User: How can a small helical protein grip a surface where greasy side chains lie among charged ones and exposed loop backbone? The target is the chemotaxis protein CheW from Betaproteobacteria, and the binder has 76 residues.

Target sequence: MTANTIEQASLHEYLAYSLGEEGFAVDILKVREIRGYEPPTRIAGAPAHIRGVIDLRGTIVPIVDMRIHAGFANPKLDDSTVVIILDLGQRMVGMVVDGVSDVMRIGAKDIRPVPEMNGFDADYLTGLATHDGAMLMVVDVAALFRTMAGTAAVAEAA

Starting binder: SLLNMSDEEWEEMVEELKEEMQEIKEEMAEIIEELADEPEDDEEEEELMRELRKKLLRLMYVRNLYRQAERKLNRQ

Predicted starting complex, target first:
């Protein structure tokens, strides 16, 4: 009972990250570590949003640039650029984002369902919330990377 | 036409779209906070959700235009 109770209590904690001026939140339990961006090993033929792979203690982890995936024109690499290493259970993925801000608690009542958008594809967005008056989009990263082109193939090729 | 806009015209469009996105996001944050304060009844909650949906759709449309305009500005 105690392990499940502790795990359920922490399901309300999120890591906030940014892509440009847009804010997102990911379940902190999916986050394995956060590190500054360093160029990964490039993989020939990979889609543009796949920066490459790293070897994380024997595990090959694809590094996905979320700014490129989201269609930003000129993603910057500076001191705020970070890689969020995600543990998705059967595999790990690193996502490159413009910055992270904080770990925050967001109550279930403060996360609103994403309204239906008539075929506008965002099934990986699971909620809308606010923090300090600014909107955050809550992301199911397992769902996001399950459907994203190239991440499984690049991990297998490496 | 949009294909022959000057760098200044593209830059102005990018800034206008950026401002519109910010306004929409602020309005959405207000609606989300009103929903968190528990509306009086189901009809009020449904109205707020419909308004939120409308703004989310507008935000996604404006965001796509912003990204297209930004790409054209950076290619010039």
């Amino acid at each position: 009972m105690t392990a499940n109770t502790i795990e359920q209590a922490s399901l309300h904690e999120y890591l906030a990250y940014s892509l440009g001026e847009e804010g997102f939140a990911v379940d902190i339990l999916k986050v394995r570590e956060i590190r500054g961006y360093e160029p990964p090993t490039r993989i020939a033929g990979a889609p543009a949003h796949i920066r490459g792979v790293i070897d994380l203690r024997g595990t090959i982890v694809p590094i996905v640039d979320m700014r490129i995936h989201a269609g930003f024109a000129n993603p910057k690499l500076d001191d705020s650029t970070v890689v969020i290493i995600l543990d998705l259970g059967q595999r790990m993925v690193g996502m490159v984002v413009d910055g992270v801000s904080d770990v925050m608690r967001i109550g279930a009542k403060d996360i609103r369902p994403v309204p239906e958008m008539n075929g506008f594809d965002a099934d990986y967005l699971t909620g809308l919330a606010t923090h300090d008056g600014a909107m955050l989009m809550v992301v199911d990263v397992a769902a996001l990377f399950r459907t994203m082109a190239g991440t499984a193939a690049v991990a297998e090729a490496a | 036409s949009l294909l022959n806009m000057s760098d200044e015209e593209w830059e102005e469009m990018v800034e206008e779209l950026k401002e519109e996105m910010q306004e929409i996001k602020e309005e959405m944050a207000e609606i989300i906070e009103e929903l968190a304060d528990e509306p009086e009844d189901d009809e009020e909650e449904e109205e707020l959700m419909r308004e939120l949906r409308k703004k989310l759709l507008r935000l996604m449309y404006v965001r796509n235009l912003y990204r297209q305009a930004e790409r054209k500005l950076n290619r010039q």

Advisor: It has to cover nonpolar surface without stranding polar groups away from water. Here the target offers a strand patch around Leu128 and Met135, a loop running from Arg112 to Phe120, the acidic pair Glu21 and Glu22, and a stretch from Ala70 to Ala73. The binder lays two helices across them. All structures and outcomes here are computed, and no affinity is measured. Each mutant is compared with the baseline, the best design up to that point.

User: What does Arg53Asn do in the binder's second helix?

Advisor: Predicted binding is improved. Arg53 lies against the target's Pro115 and hydrogen-bonds to the backbone of Glu116, while Asn keeps only the proline contact. Elsewhere, the binder's Met49, Leu52 and Leu56 gain contacts with the target's Pro113, Arg112 and Leu128, respectively. The shorter side chain may let the helix settle more snugly. Asn53 joins the baseline.

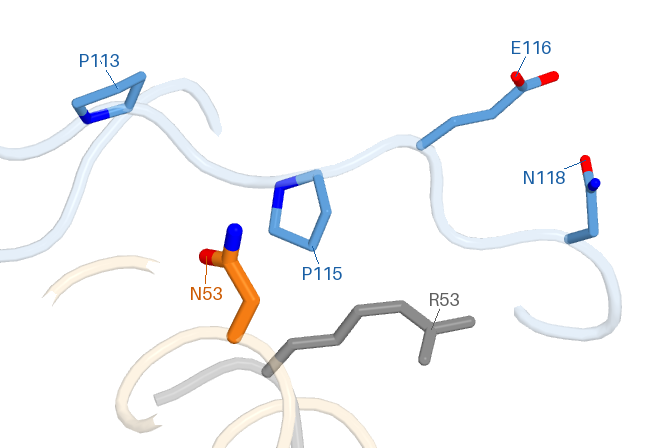
Arg53Asn beside the target's Pro115 and Glu116, with the old side chain gray, the new one orange and target residues blue. Only one of the repeated predictions is pictured each time, with dashes for its possible hydrogen bonds; some don't hold up in repeat predictions, and the text doesn't count them.

User: And Ile32Val, in the first helix?

Advisor: It ranks far lower. Ile32 rests on the target's Arg112, Leu128, Ala129 and Thr130, and with Val the binder cannot be placed reliably. Valine is only one carbon smaller, which suggests that this spot needs filling completely. Ile stays.

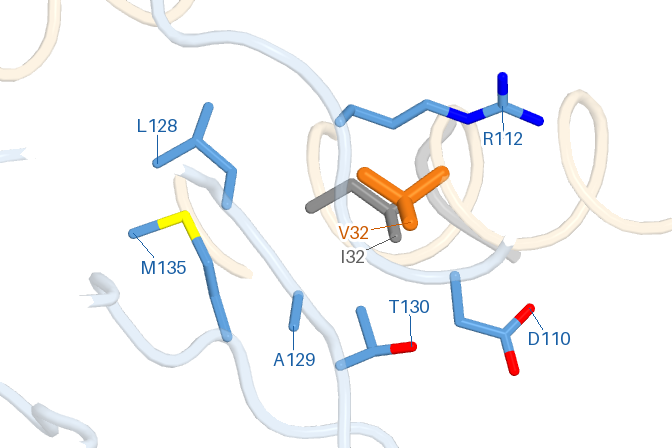
Ile32Val with the target's Arg112, Leu128, Ala129 and Thr130.

User: What about Leu52Glu?

Advisor: This is a much poorer predicted binder, and it is dropped. Leu52 sits against the target's Arg112 and Leu128, whereas the mutant has no dependable docked position. Glutamate might seem a partner for arginine, but pressing a charge against Leu128 probably costs more than that pairing could repay.

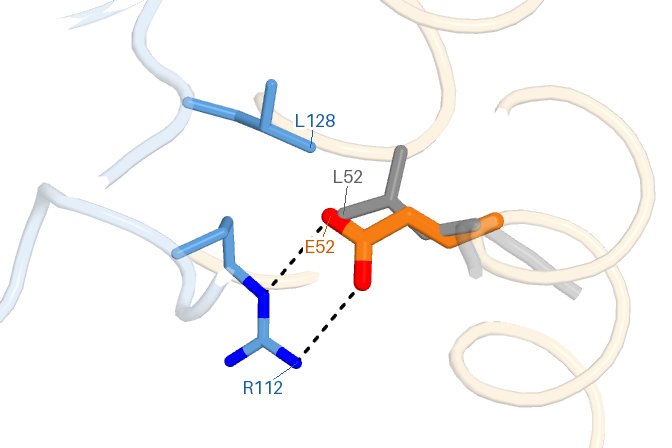
Leu52Glu near the target's Arg112 and Leu128.

User: How do Ile32Leu and Asn74Lys fare together?

Advisor: The pair ranks higher, and both enter the baseline. Leu32 meets the same target residues as Ile, from Arg112 to the strand at Leu128 through Thr130, and the binder's Lys74 touches the target's Ala73 as Asn did. These contacts do not explain the gain, and neither mutation can be credited alone. Unlike valine, leucine does preserve the bulk at position 32.

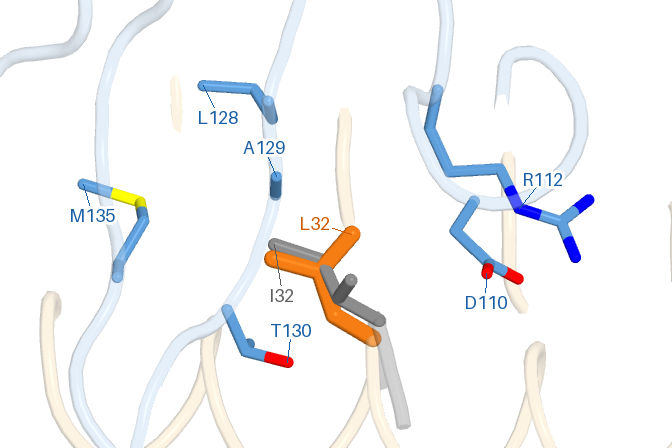
Ile32Leu among the target's Arg112, Leu128, Thr130 and Met135.

User: What happens with Lys25Arg?

Advisor: It makes a better predicted binder. Lys25, in the first helix, hydrogen-bonds to the backbone of the target's Glu21 and leans on Met135. Arg loses that bond but lies against both residues. Its broad, positive end plausibly suits a place where an acidic loop borders nonpolar surface. Arg25 is carried forward.

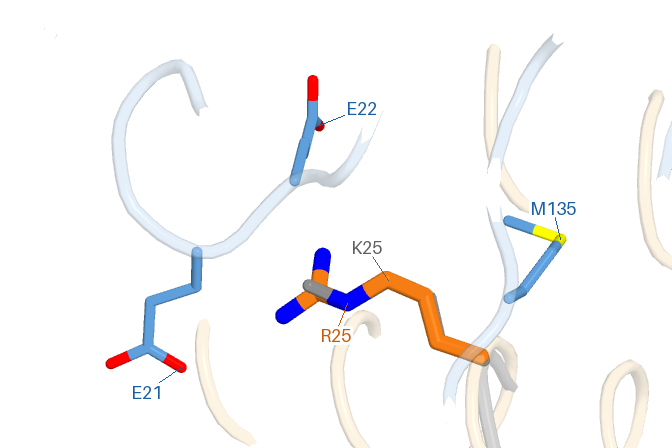
Lys25Arg beside the target's Glu21, Glu22 and Met135.

User: What does reversing a charge with Glu70Lys do?

Advisor: Predicted binding is essentially unchanged. The binder's Glu70 only grazes the target's Phe72 and Ala73, and Lys just brushes Gly71, so either charge probably stays mostly in water. A salt bridge appears between the binder's Arg25 and the target's Glu22, with no net benefit. The baseline keeps Glu70.

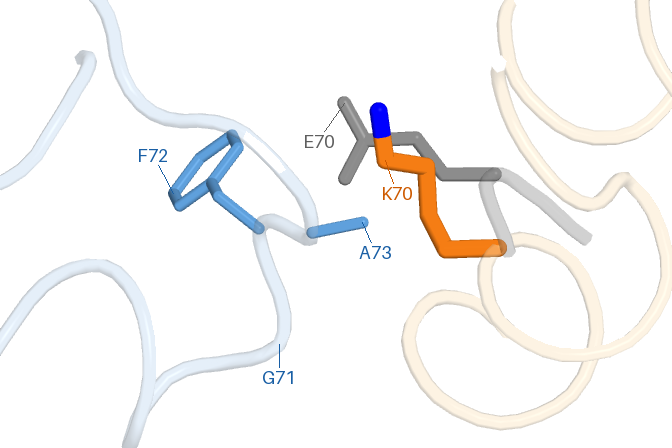
Glu70Lys near the target's Gly71, Phe72 and Ala73.

User: And Leu57Trp with Arg67Ser?

Advisor: The mutant ranks about level with the baseline, so neither is kept. Binder position 57 trades the target's Pro115 for Met117 and Phe120. Arg67 only skims Glu22 and the Ala70 to Phe72 stretch, while Ser rests on Gly71. The bridge from Arg25 to Glu22 appears again. Both mutations may be harmless, or a gain may cancel a loss.

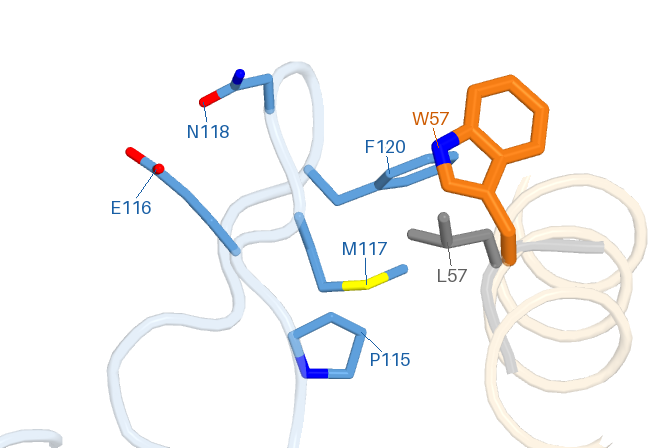
Leu57Trp with the target's Pro115, Met117 and Phe120.

User: What is the effect of Leu59Ala?

Advisor: Predicted binding is sharply reduced, and Leu stays. Leu59, in the second helix, has only glancing contact with the target's Met135, yet with Ala no trustworthy complex emerges. So light a contact does not account for the loss. The leucine may instead brace the binder's helices against each other.

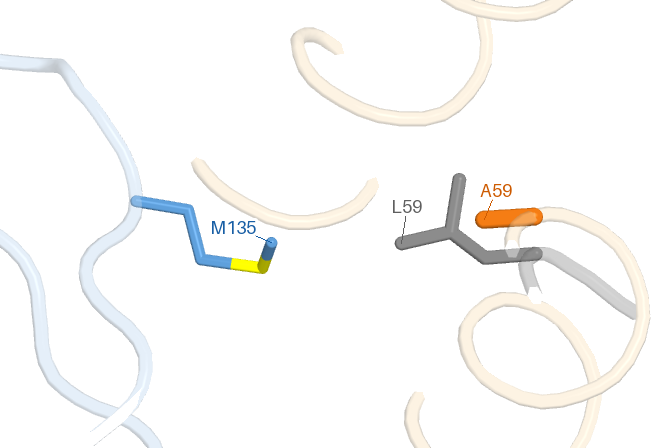
Leu59Ala near the target's Met135.

User: How about Leu35Gly?

Advisor: That ranks far lower and is discarded. Leu35, in the first helix, hydrogen-bonds to the target's Arg112 through its backbone and also nestles against that residue. Gly keeps the bond but loses the side-chain contact, so the bond alone seems insufficient. Glycine also tends to loosen helices, which could add to the damage.

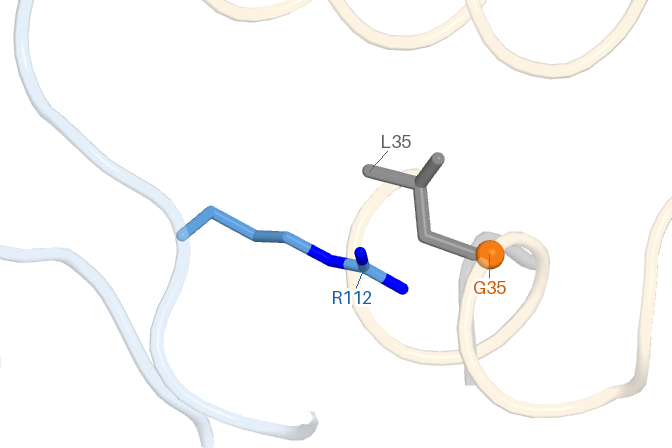
Leu35Gly beside the target's Arg112.

User: What does Glu70Gln give?

Advisor: There is no real change in predicted binding, and Glu remains. Gln brushes the target's Gly71, Phe72 and Ala73 as lightly as Glu brushes the latter two. With negative, positive and neutral side chains ranking alike, charge appears to matter little at binder position 70.

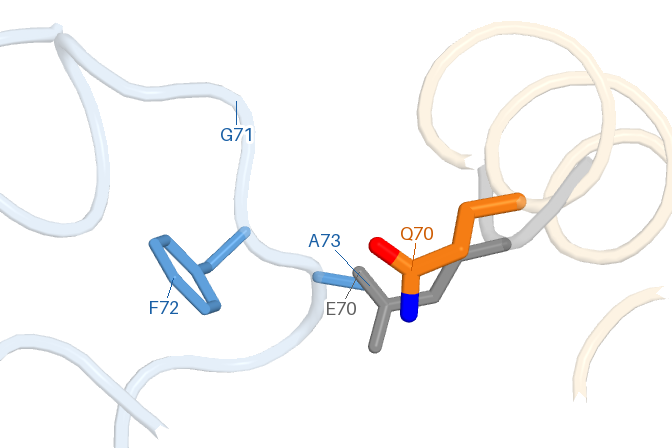
Glu70Gln near the target's Gly71, Phe72 and Ala73.

User: And Leu56Phe?

Advisor: It ranks about the same. The binder's Leu56 already sits among the target's Val114, Pro115, Met117 and Leu128. Phe keeps these and also reaches Leu125 and Met137. This nonpolar hollow seems to have room for a ring, but the extra contacts bring no predicted advantage, so Leu stays.

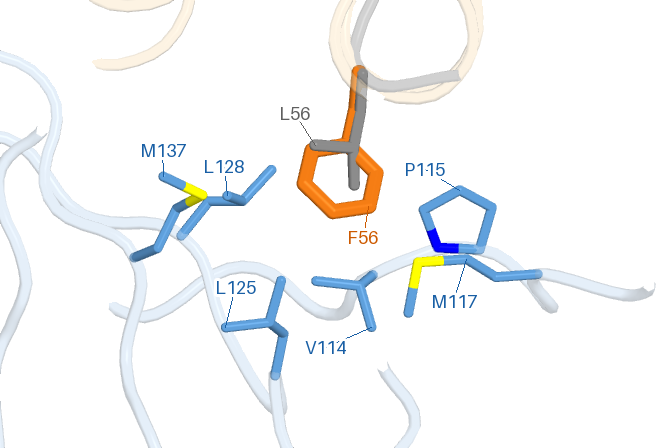
Leu56Phe among the target's Val114, Pro115, Met117, Leu125, Leu128 and Met137.

User: What comes of Ala36Ser?

Advisor: Predicted binding holds steady. At this spot in the first helix, Ala and Ser both just graze the target's Asp110 and Arg112. The added hydroxyl finds no hydrogen bond with either, which may be why it adds nothing. Ala is retained.

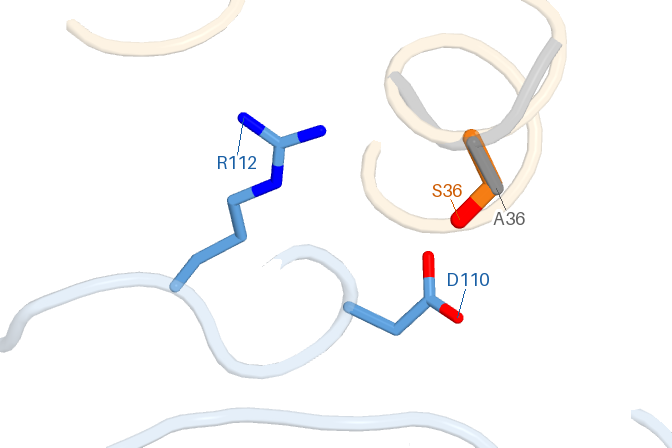
Ala36Ser near the target's Asp110 and Arg112.

User: What about Arg25Gln together with Met28Arg?

Advisor: The result is a far poorer predicted binder, and neither is adopted. In the baseline, Arg25 touches the target's Glu21 and Met135, and Met28 covers Leu128 and Met135. The mutant's placement is too uncertain to read contacts from. Removing a positive charge near the acids could hurt, as could forcing one onto the nonpolar patch, and the two cannot be separated here.

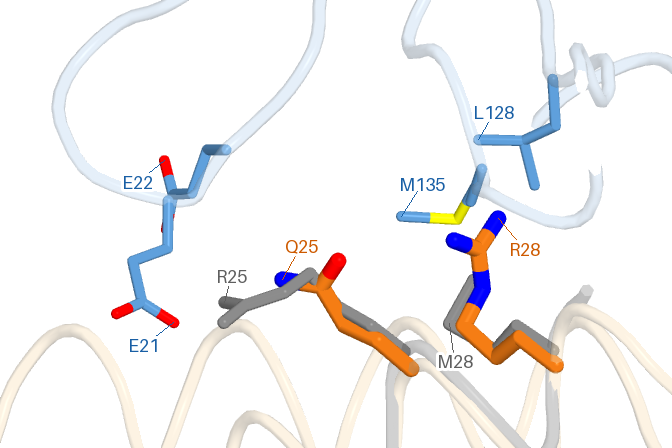
Arg25Gln and Met28Arg, laid onto the earlier design's pose, with the target's Glu21, Glu22, Leu128 and Met135.

User: How does Asn53Asp compare?

Advisor: Its rank is practically unchanged. Asp touches the target's Pro115 just as Asn does, and the binder's Arg25 again bridges to Glu22. Since both short residues do about equally well and Asn outranks Arg, compactness may matter more here than a particular polar group. Asn stays.

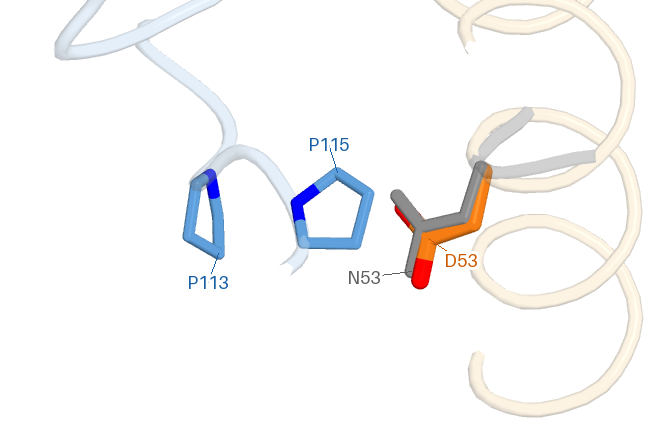
Asn53Asp beside the target's Pro113 and Pro115.

User: And Met49Ser with Lys74Trp?

Advisor: This is neither a better nor a poorer predicted binder. The binder's Met49 lies along the target's Arg112 and Pro113, whereas Ser hydrogen-bonds to Arg112. Trp keeps the contact that Lys makes with Ala73 and adds the target's own Asn74. The separate effects are unknown and might offset each other. Neither mutation is kept.

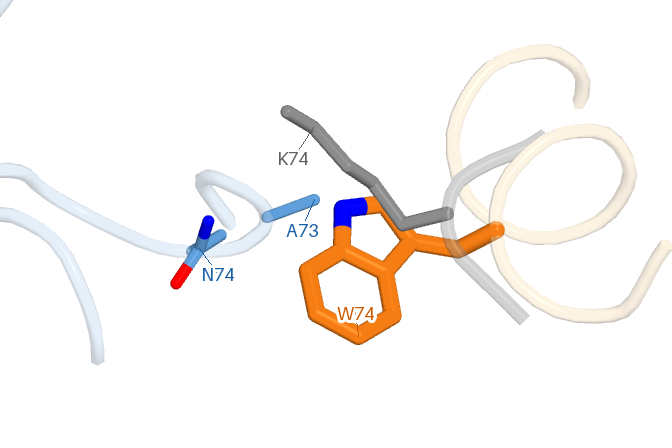
Lys74Trp beside the target's Ala73 and Asn74.

User: What does Tyr66Trp do?

Advisor: Predicted binding is improved, and Trp66 enters the baseline. Tyr66, in the second helix, has no consistent contact with the target, but Trp lies on Ala70, Gly71 and Phe72. The larger ring probably spans a gap, and those small alanine and glycine residues leave it room to approach. The binder's Arg67 also gains a hydrogen bond to the backbone of His69. Arg25 bridges to Glu22, although that also occurs in mutants whose rank does not move.

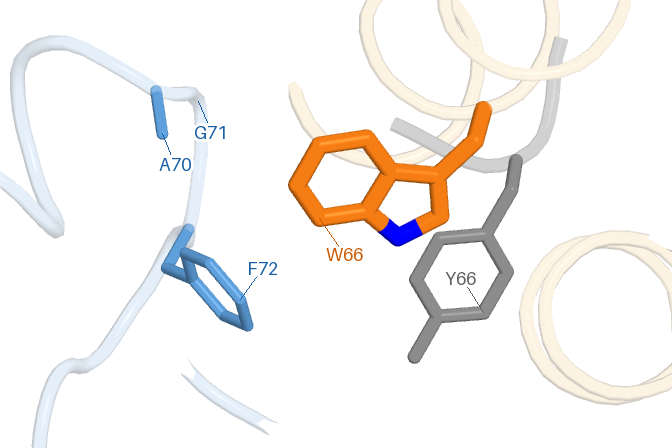
Tyr66Trp with the target's Ala70, Gly71 and Phe72.

User: Which design is best overall?

Advisor: The one carrying Lys25Arg, Ile32Leu, Arg53Asn, Tyr66Trp and Asn74Lys. It ranks far higher than the start, and its interface is predicted with confidence.

Final binder: SLLNMSDEEWEEMVEELKEEMQEIREEMAEILEELADEPEDDEEEEELMRELNKKLLRLMYVRNLWRQAERKLKRQ

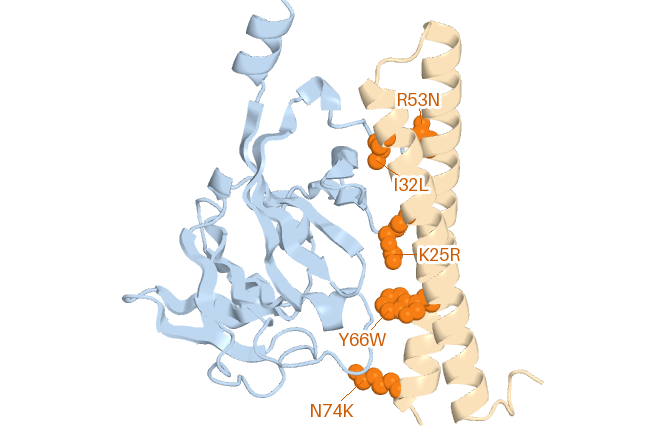
The whole final complex, with the target pale blue, the binder pale orange and side chains that differ from the start as orange spheres.

User: So what does this target want from a binder?

Advisor: The predictions favor a well-filled nonpolar center. Binder positions 32, 35 and 52 call for leucine-sized side chains against the target's Arg112 and the strand around Leu128, with Met28 covering Met135. Leu59 matters too, perhaps as internal support. Position 56 accepts Leu or Phe, while the binder's Leu57, Met60 and Tyr61 cover the loop around Met117 and Phe120.

Around that center, the predictions favor Arg at 25 facing the target's Glu21 and Glu22, a short polar residue at 53 beside Pro115, and Trp at 66 over Ala70 to Phe72. In the final model, the binder's Arg63 also pairs with Glu22, Glu45 pairs with Arg112, and Arg67 bonds to the backbone of His69 and Ala70. Binder positions 36 and 70 tolerate the substitutions tried.

The things to avoid are shrinking binder residues 32, 35 or 59, putting a charge at 52, and combining Gln25 with Arg28. Extra bulk or an added salt bridge does not by itself improve predicted binding.